# Mutating a minibinder against Mpv17-like protein 2

The target is Mpv17-like protein 2 from Chironomidae.

Target sequence: MRKLLISFYKKTAQVVNDQHTALFGKYLLLTNTVSSGFLMYIGEYFAQRIQKSKNMNENGYDREKMKQLAVVGLSQGPLHHYTYMWMERLLPGNAKSTIVKKIMSDQFIVSPVFILHYFYTSYFLEGRKVTETNELLKDKFLKVYVADWLVWPATQFINFQFVPLQYRVLYINMITMFYNIFLCYVKNERH

Starting binder: SERRERLYDRLLRQFIEAPAEVFSYFLALPKFDPDDEDDEEGNRVFDELIASFFKHWGVAAYLFLVMQYPDEDVVDYVEAAFDANN

Every structure and binding outcome here is a computed prediction, with no measurements behind it.

## F15M and P19Q

The first candidate changes F15 and P19 in the binder's first helix. Their contacts are unknown, because the starting design cannot be placed reliably on the target. The pair is predicted to weaken binding. The candidate's placement is also uncertain, so no contact explains why.

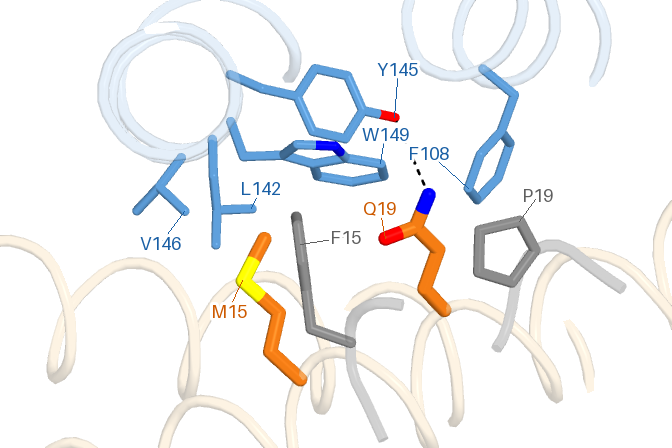
F15M and P19Q, with old side chains in gray, new ones in orange, and target residues F108, L142, Y145, V146 and W149 in blue. The close-ups each come from a single predicted structure, whose polar contacts are dashed; a bond that most other predictions lack is treated as absent in the text.

## Y8F and L29F

Also in helix 1, Y8 loses its hydroxyl and L29 becomes aromatic. Neither has known contacts. Predicted binding weakens, and there is still no dependable complex to interpret.

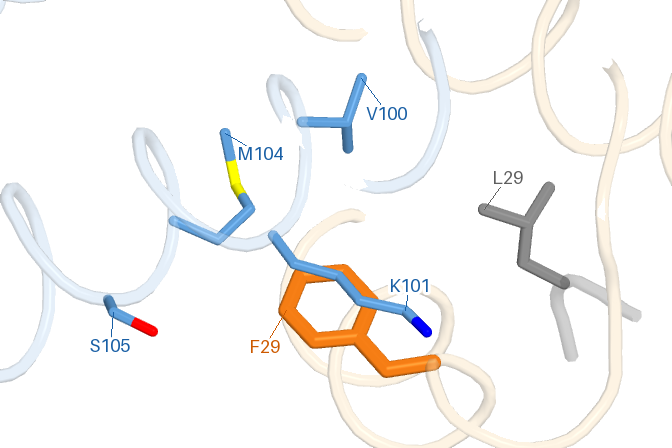
L29F near target V100, K101, M104 and S105, with the old binder overlaid on the new pose.

## Y8A

This mutation cuts Y8, whose partners are unresolved, down to a methyl side chain. It is predicted to weaken binding, again with no reliable structure to suggest a cause.

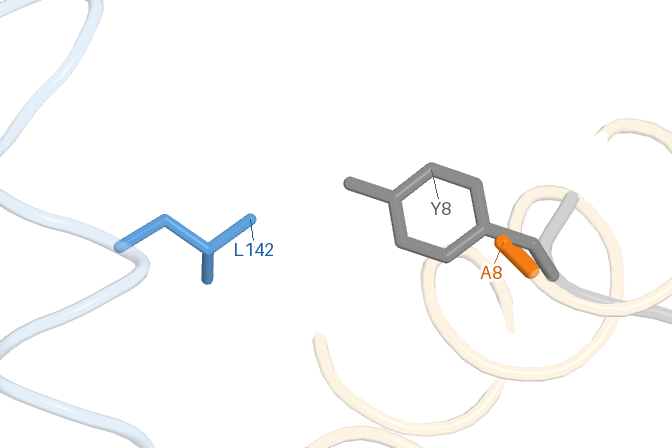
Y8A beside target L142.

## F15L and L29F

Helix 1 gives up a ring at position 15 and gains one at 29, both sites without established contacts. Modelled binding is weaker and the placement stays uncertain. The starting design remains the incumbent, the best so far.

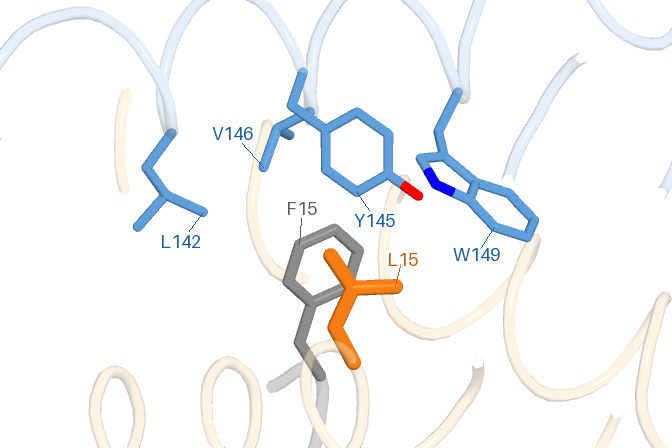
F15L with target L142, Y145, V146 and W149.

## P19Q

Now P19, with no known partner, becomes glutamine on its own. This is predicted to strengthen binding greatly, and the candidate becomes the incumbent.

A well-defined complex appears, in which binder Q19 hydrogen-bonds to target Y145 and rests against Y145 and W149. Proline lacks the backbone NH that helices use for hydrogen bonding, so its removal may help alongside the new contacts. The first candidate differs from this one only by F15M, which points to methionine as the problem there.

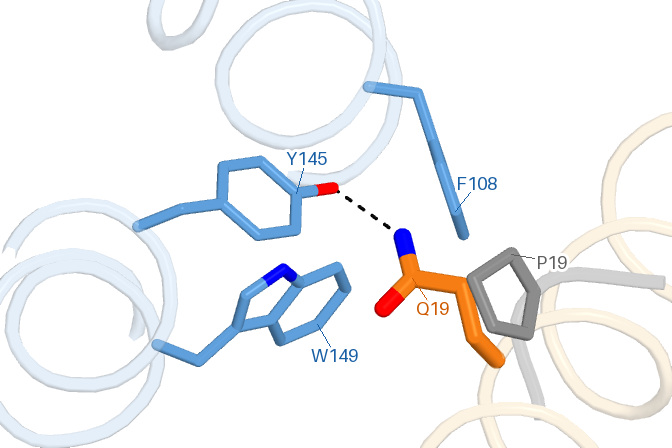
P19Q near target F108, Y145 and W149, with the old binder overlaid on the new pose.

## L49P and A61V

In helix 2, L49 sits against target V100, while A61 grazes target L150. Changing them to proline and valine is predicted to weaken binding sharply, and the binder loses its defined placement. Proline could distort the helix as well as remove a hydrophobic contact, though valine may share the blame.

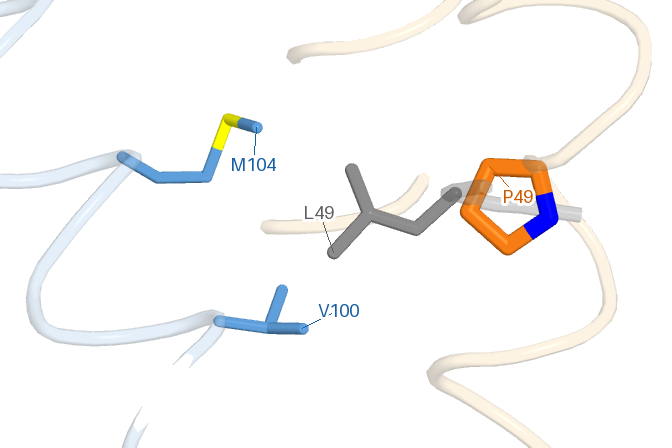
L49P near target V100 and M104, with the candidate overlaid on the incumbent's pose.

## Y8N

Asparagine replaces Y8, which only brushes target L142 in the incumbent. Predicted binding is essentially unchanged, so the mutation is not kept. N8 has no lasting contact, while binder Q19 gains a hydrogen bond to target W149 and binder M67 meets target V146. The ring seems dispensable here, although Y8A was unfavorable in the starting design.

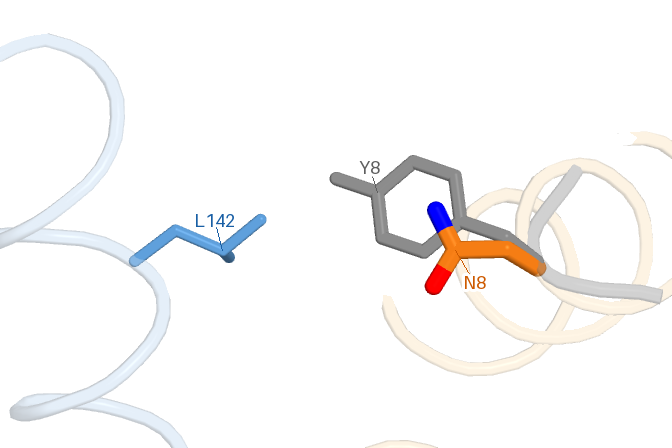
Y8N beside target L142.

## L49S

L49, the helix 2 partner of target V100, becomes a small, polar serine. A large weakening of binding is predicted, and the complex is no longer well defined. This time the change at 49 acts alone. Serine and proline both remove leucine's branched hydrophobic side chain, which probably helps seat the helix.

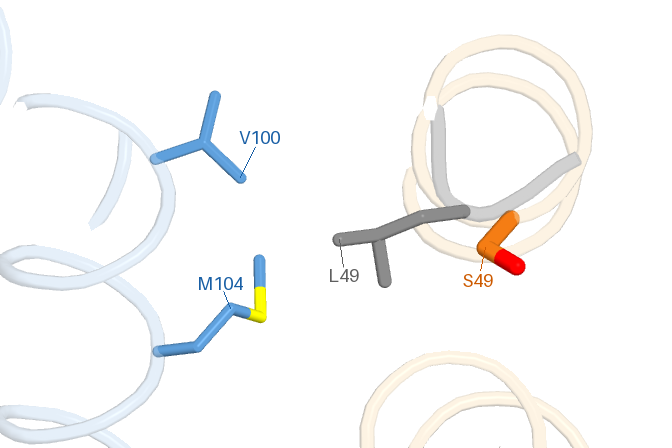
L49S near target V100 and M104, with the candidate overlaid on the incumbent's pose.

## V22L and P30L

Leucine goes into helix 1 at V22, which contacts target F108, and at P30, which skims target K101. The pair is predicted to strengthen binding, and both mutations join P19Q in the incumbent.

L22 reaches target M104 and W149 as well as F108. L30 settles against target K101, which also gains a contact with binder F26 and a hydrogen bond to the backbone of binder F32. Meanwhile, binder P34 and D35 let go of target S97. Better filling of a hydrophobic patch and removal of another helical proline are both plausible causes, but their effects cannot be separated.

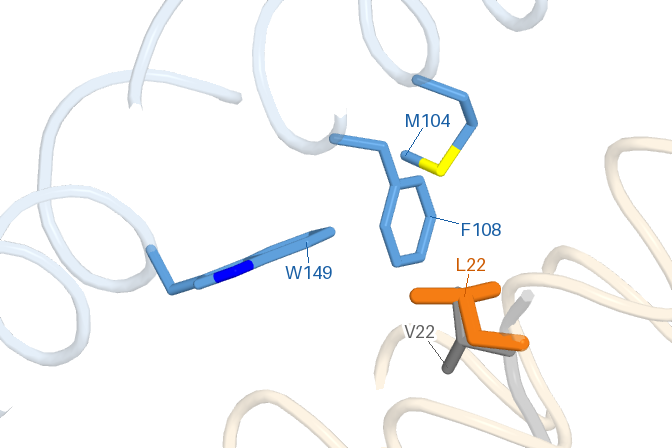
V22L with target M104, F108 and W149.

## F26H and L29W

In helix 1, F26 lies across target K101, M104, S105 and F108, and L29 leans on target K101. Substituting histidine and tryptophan is predicted to weaken binding severely.

H26 retains only target K101 and M104, while W29 spreads over target S97, V100 and K101. Despite some new contacts elsewhere, binder F32 loses its hydrogen bond and binder F46 leaves target K96 and S97. Histidine may be too polar for this patch, or the bulky tryptophan may displace its neighbors.

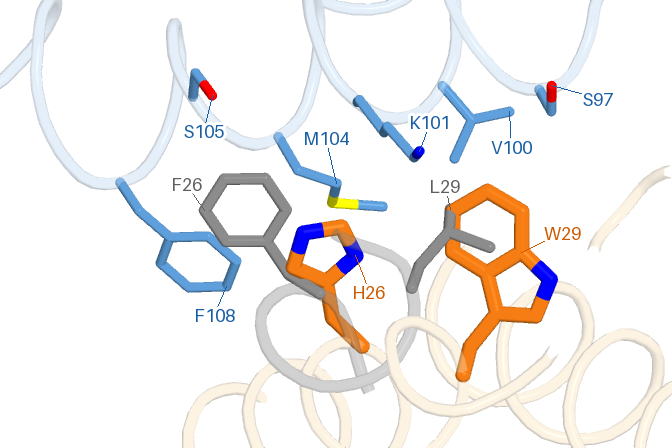
F26H and L29W with target S97, V100, K101, M104, S105 and F108.

## E37D and N43Q

This candidate shortens E37 in a loop and lengthens N43 in helix 2. Neither consistently touches the target. Predicted binding holds level, and the incumbent stays. The new side chains also remain free. Binder P34 and D35 regain target S97 as binder L49 loses target V100, with no evident net effect.

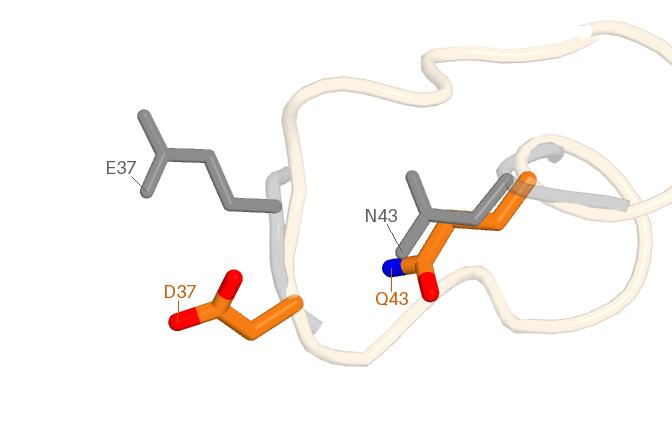
E37D and N43Q, with no target residue close enough to draw.

## A18S and N43Q

N43Q is now paired with a serine at A18 in helix 1, another site without steady contact. The prediction shows no real change in binding. Neither new residue engages the target, which likely explains the result, and the same shifts around target S97 and V100 recur.

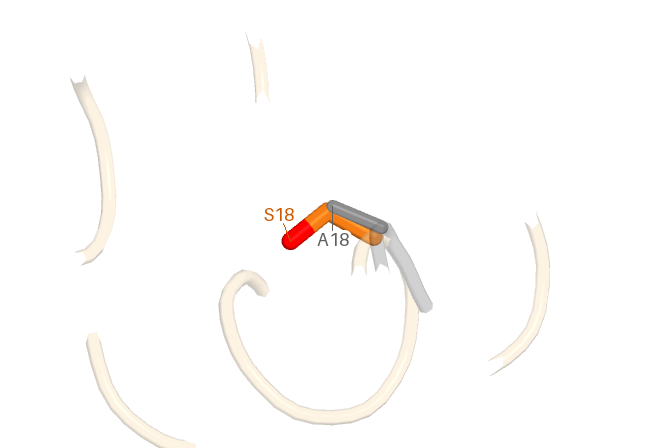
A18S, with no target residue in drawing range.

## E37D and G58S

Loop residue E37 becomes aspartate, and G58 in helix 2 acquires a serine side chain. Neither starts with a stable target partner. Binding is expected to stay about the same. The replacements find no partner either, and the loss of contact between binder F26 and target F108 appears tolerable.

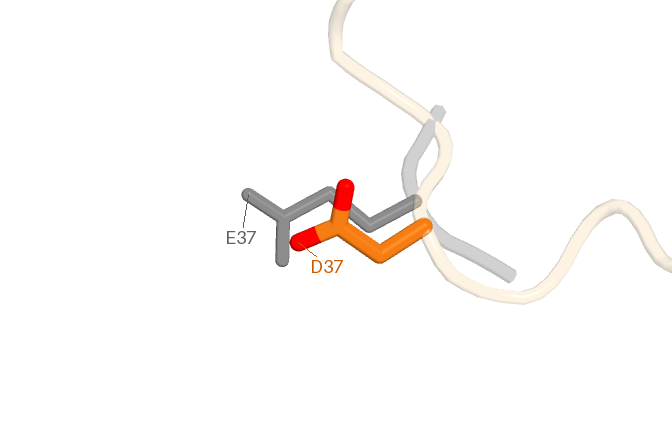
E37D, with no target residue near enough to show.

## G58S

Taken alone, serine at the noncontacting G58 leaves predicted binding much as it was. S58 stays out of the interface. Binder F26 again loses target F108, and binder Q19 loses its hydrogen bond to target W149, suggesting that neither interaction is essential.

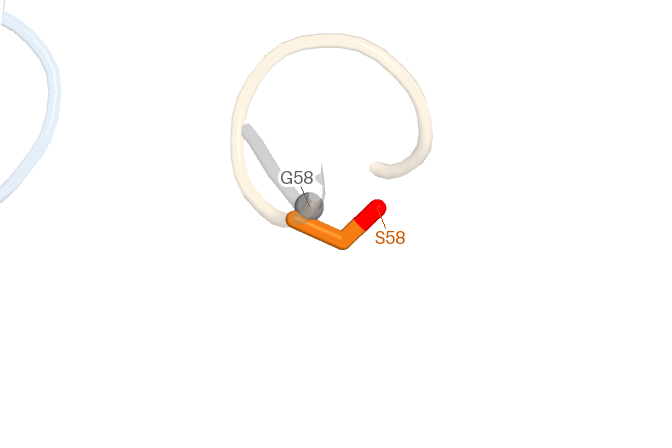
G58S, with no target residue close enough to draw.

## I50V

Valine trims a carbon from I50, which lightly touches target V100 from helix 2. The mutation is predicted to be neutral for binding. V50 has no persistent contact, binder L12 leaves target L142, and binder Q19 loses its contact with target F108 and hydrogen bond to target W149. Position 50 looks peripheral.

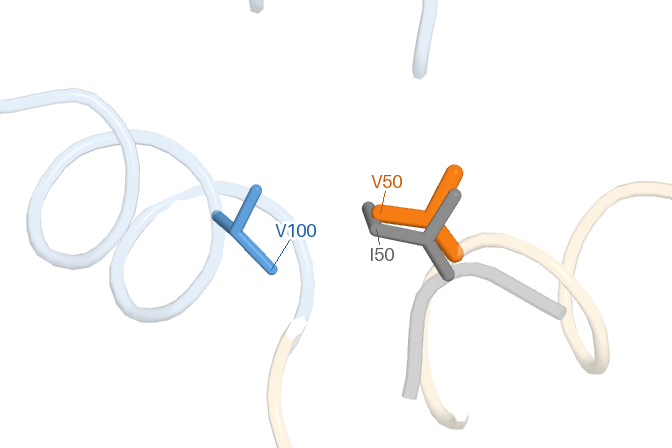
I50V beside target V100.

## E37D and Y77F

The loop mutation E37D comes with removal of the hydroxyl from Y77 in helix 3. Neither original residue holds on to the target. Modelled binding hardly moves, probably because both positions remain outside the interface. A new contact between binder A60 and target L150 brings no clear benefit.

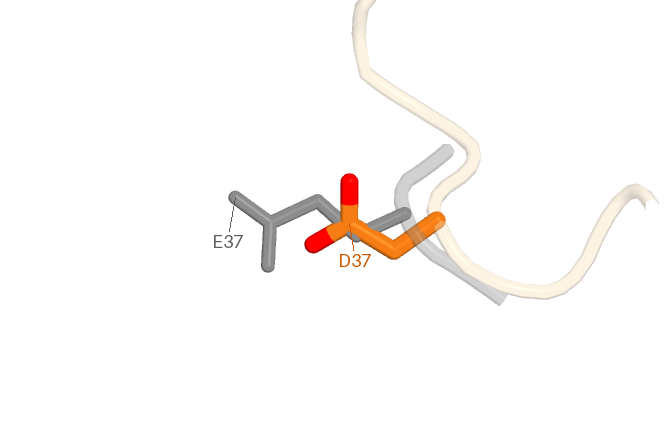
E37D, with no target residue in drawing range.

## L30R and A61I

Arginine replaces L30, which lies against target K101, and isoleucine replaces A61, at the edge of target L150. Together they are predicted to weaken binding.

R30 only grazes target K101, although I61 makes fuller contact with target L150 and binder L63 reaches target V146. A positive charge beside lysine may be unfavorable, or a branched residue at 61 may crowd helix 2. Neither mutation is tested alone.

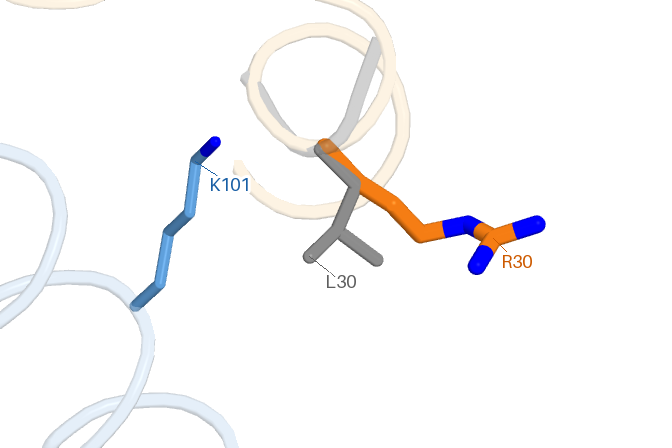
L30R beside target K101.

## R4A and Q19D

In helix 1, the noncontacting R4 becomes alanine and Q19 becomes aspartate. Q19 touches target F108 and both contacts and hydrogen-bonds to target Y145 and W149. Predicted binding is about the same, so the incumbent stands.

D19 keeps only its contact and hydrogen bond with target Y145, while binder A60 meets target L150. The earlier gain from P19Q may therefore owe more to that bond, or to losing proline, than to glutamine's longer reach.

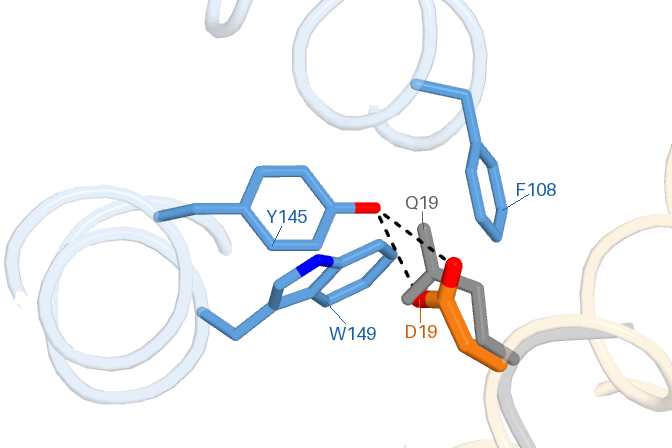
Q19D with target F108, Y145 and W149.

## The final design: P19Q, V22L and P30L

The best design carries these three mutations. It has a confidently modelled interface and is predicted to bind far more strongly than the start.

Final binder: SERRERLYDRLLRQFIEAQAELFSYFLALLKFDPDDEDDEEGNRVFDELIASFFKHWGVAAYLFLVMQYPDEDVVDYVEAAFDANN

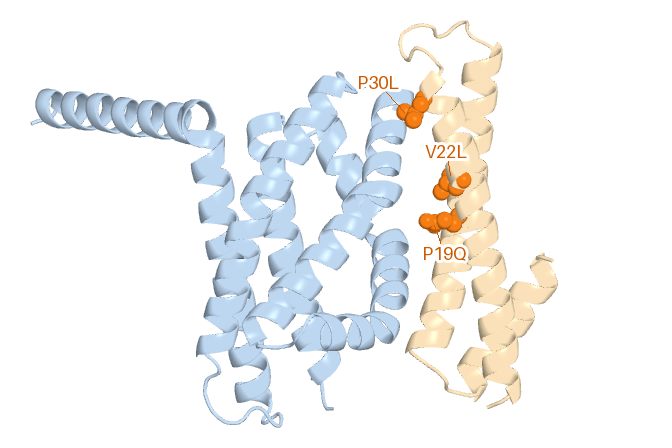
The final complex, with the target in pale blue, the binder in pale orange, and the side chains from P19Q, V22L and P30L as orange spheres.

## What this target wants

The predictions favor a broad hydrophobic face built from two binder helices. On helix 1, they favor an aromatic F15 against target Y145, V146 and W149, and a polar residue at 19 that can hydrogen-bond to target Y145. Binder L22, F23 and F26 cover the patch around target M104 and F108, while binder L29, L30 and the F32 backbone meet target K101. The preferences for leucine at 22, 29 and 30 and phenylalanine at 26 rest on paired mutations.

On helix 2, hydrophobic L49 is favored against target V100 and M104. Binder F46, F53, H56, W57, F64, M67 and Q68 extend the interface, with hydrogen bonds from W57 to the target's L150 backbone and from Q68 to target K143, though no mutation tests these positions.

The predictions argue against proline at 19, serine at 49 and methionine at 15, and against the pairs L49P with A61V, F26H with L29W, and L30R with A61I. Conservative changes at binder positions 18, 37, 43, 50, 58 and 77 offer no clear predicted gain.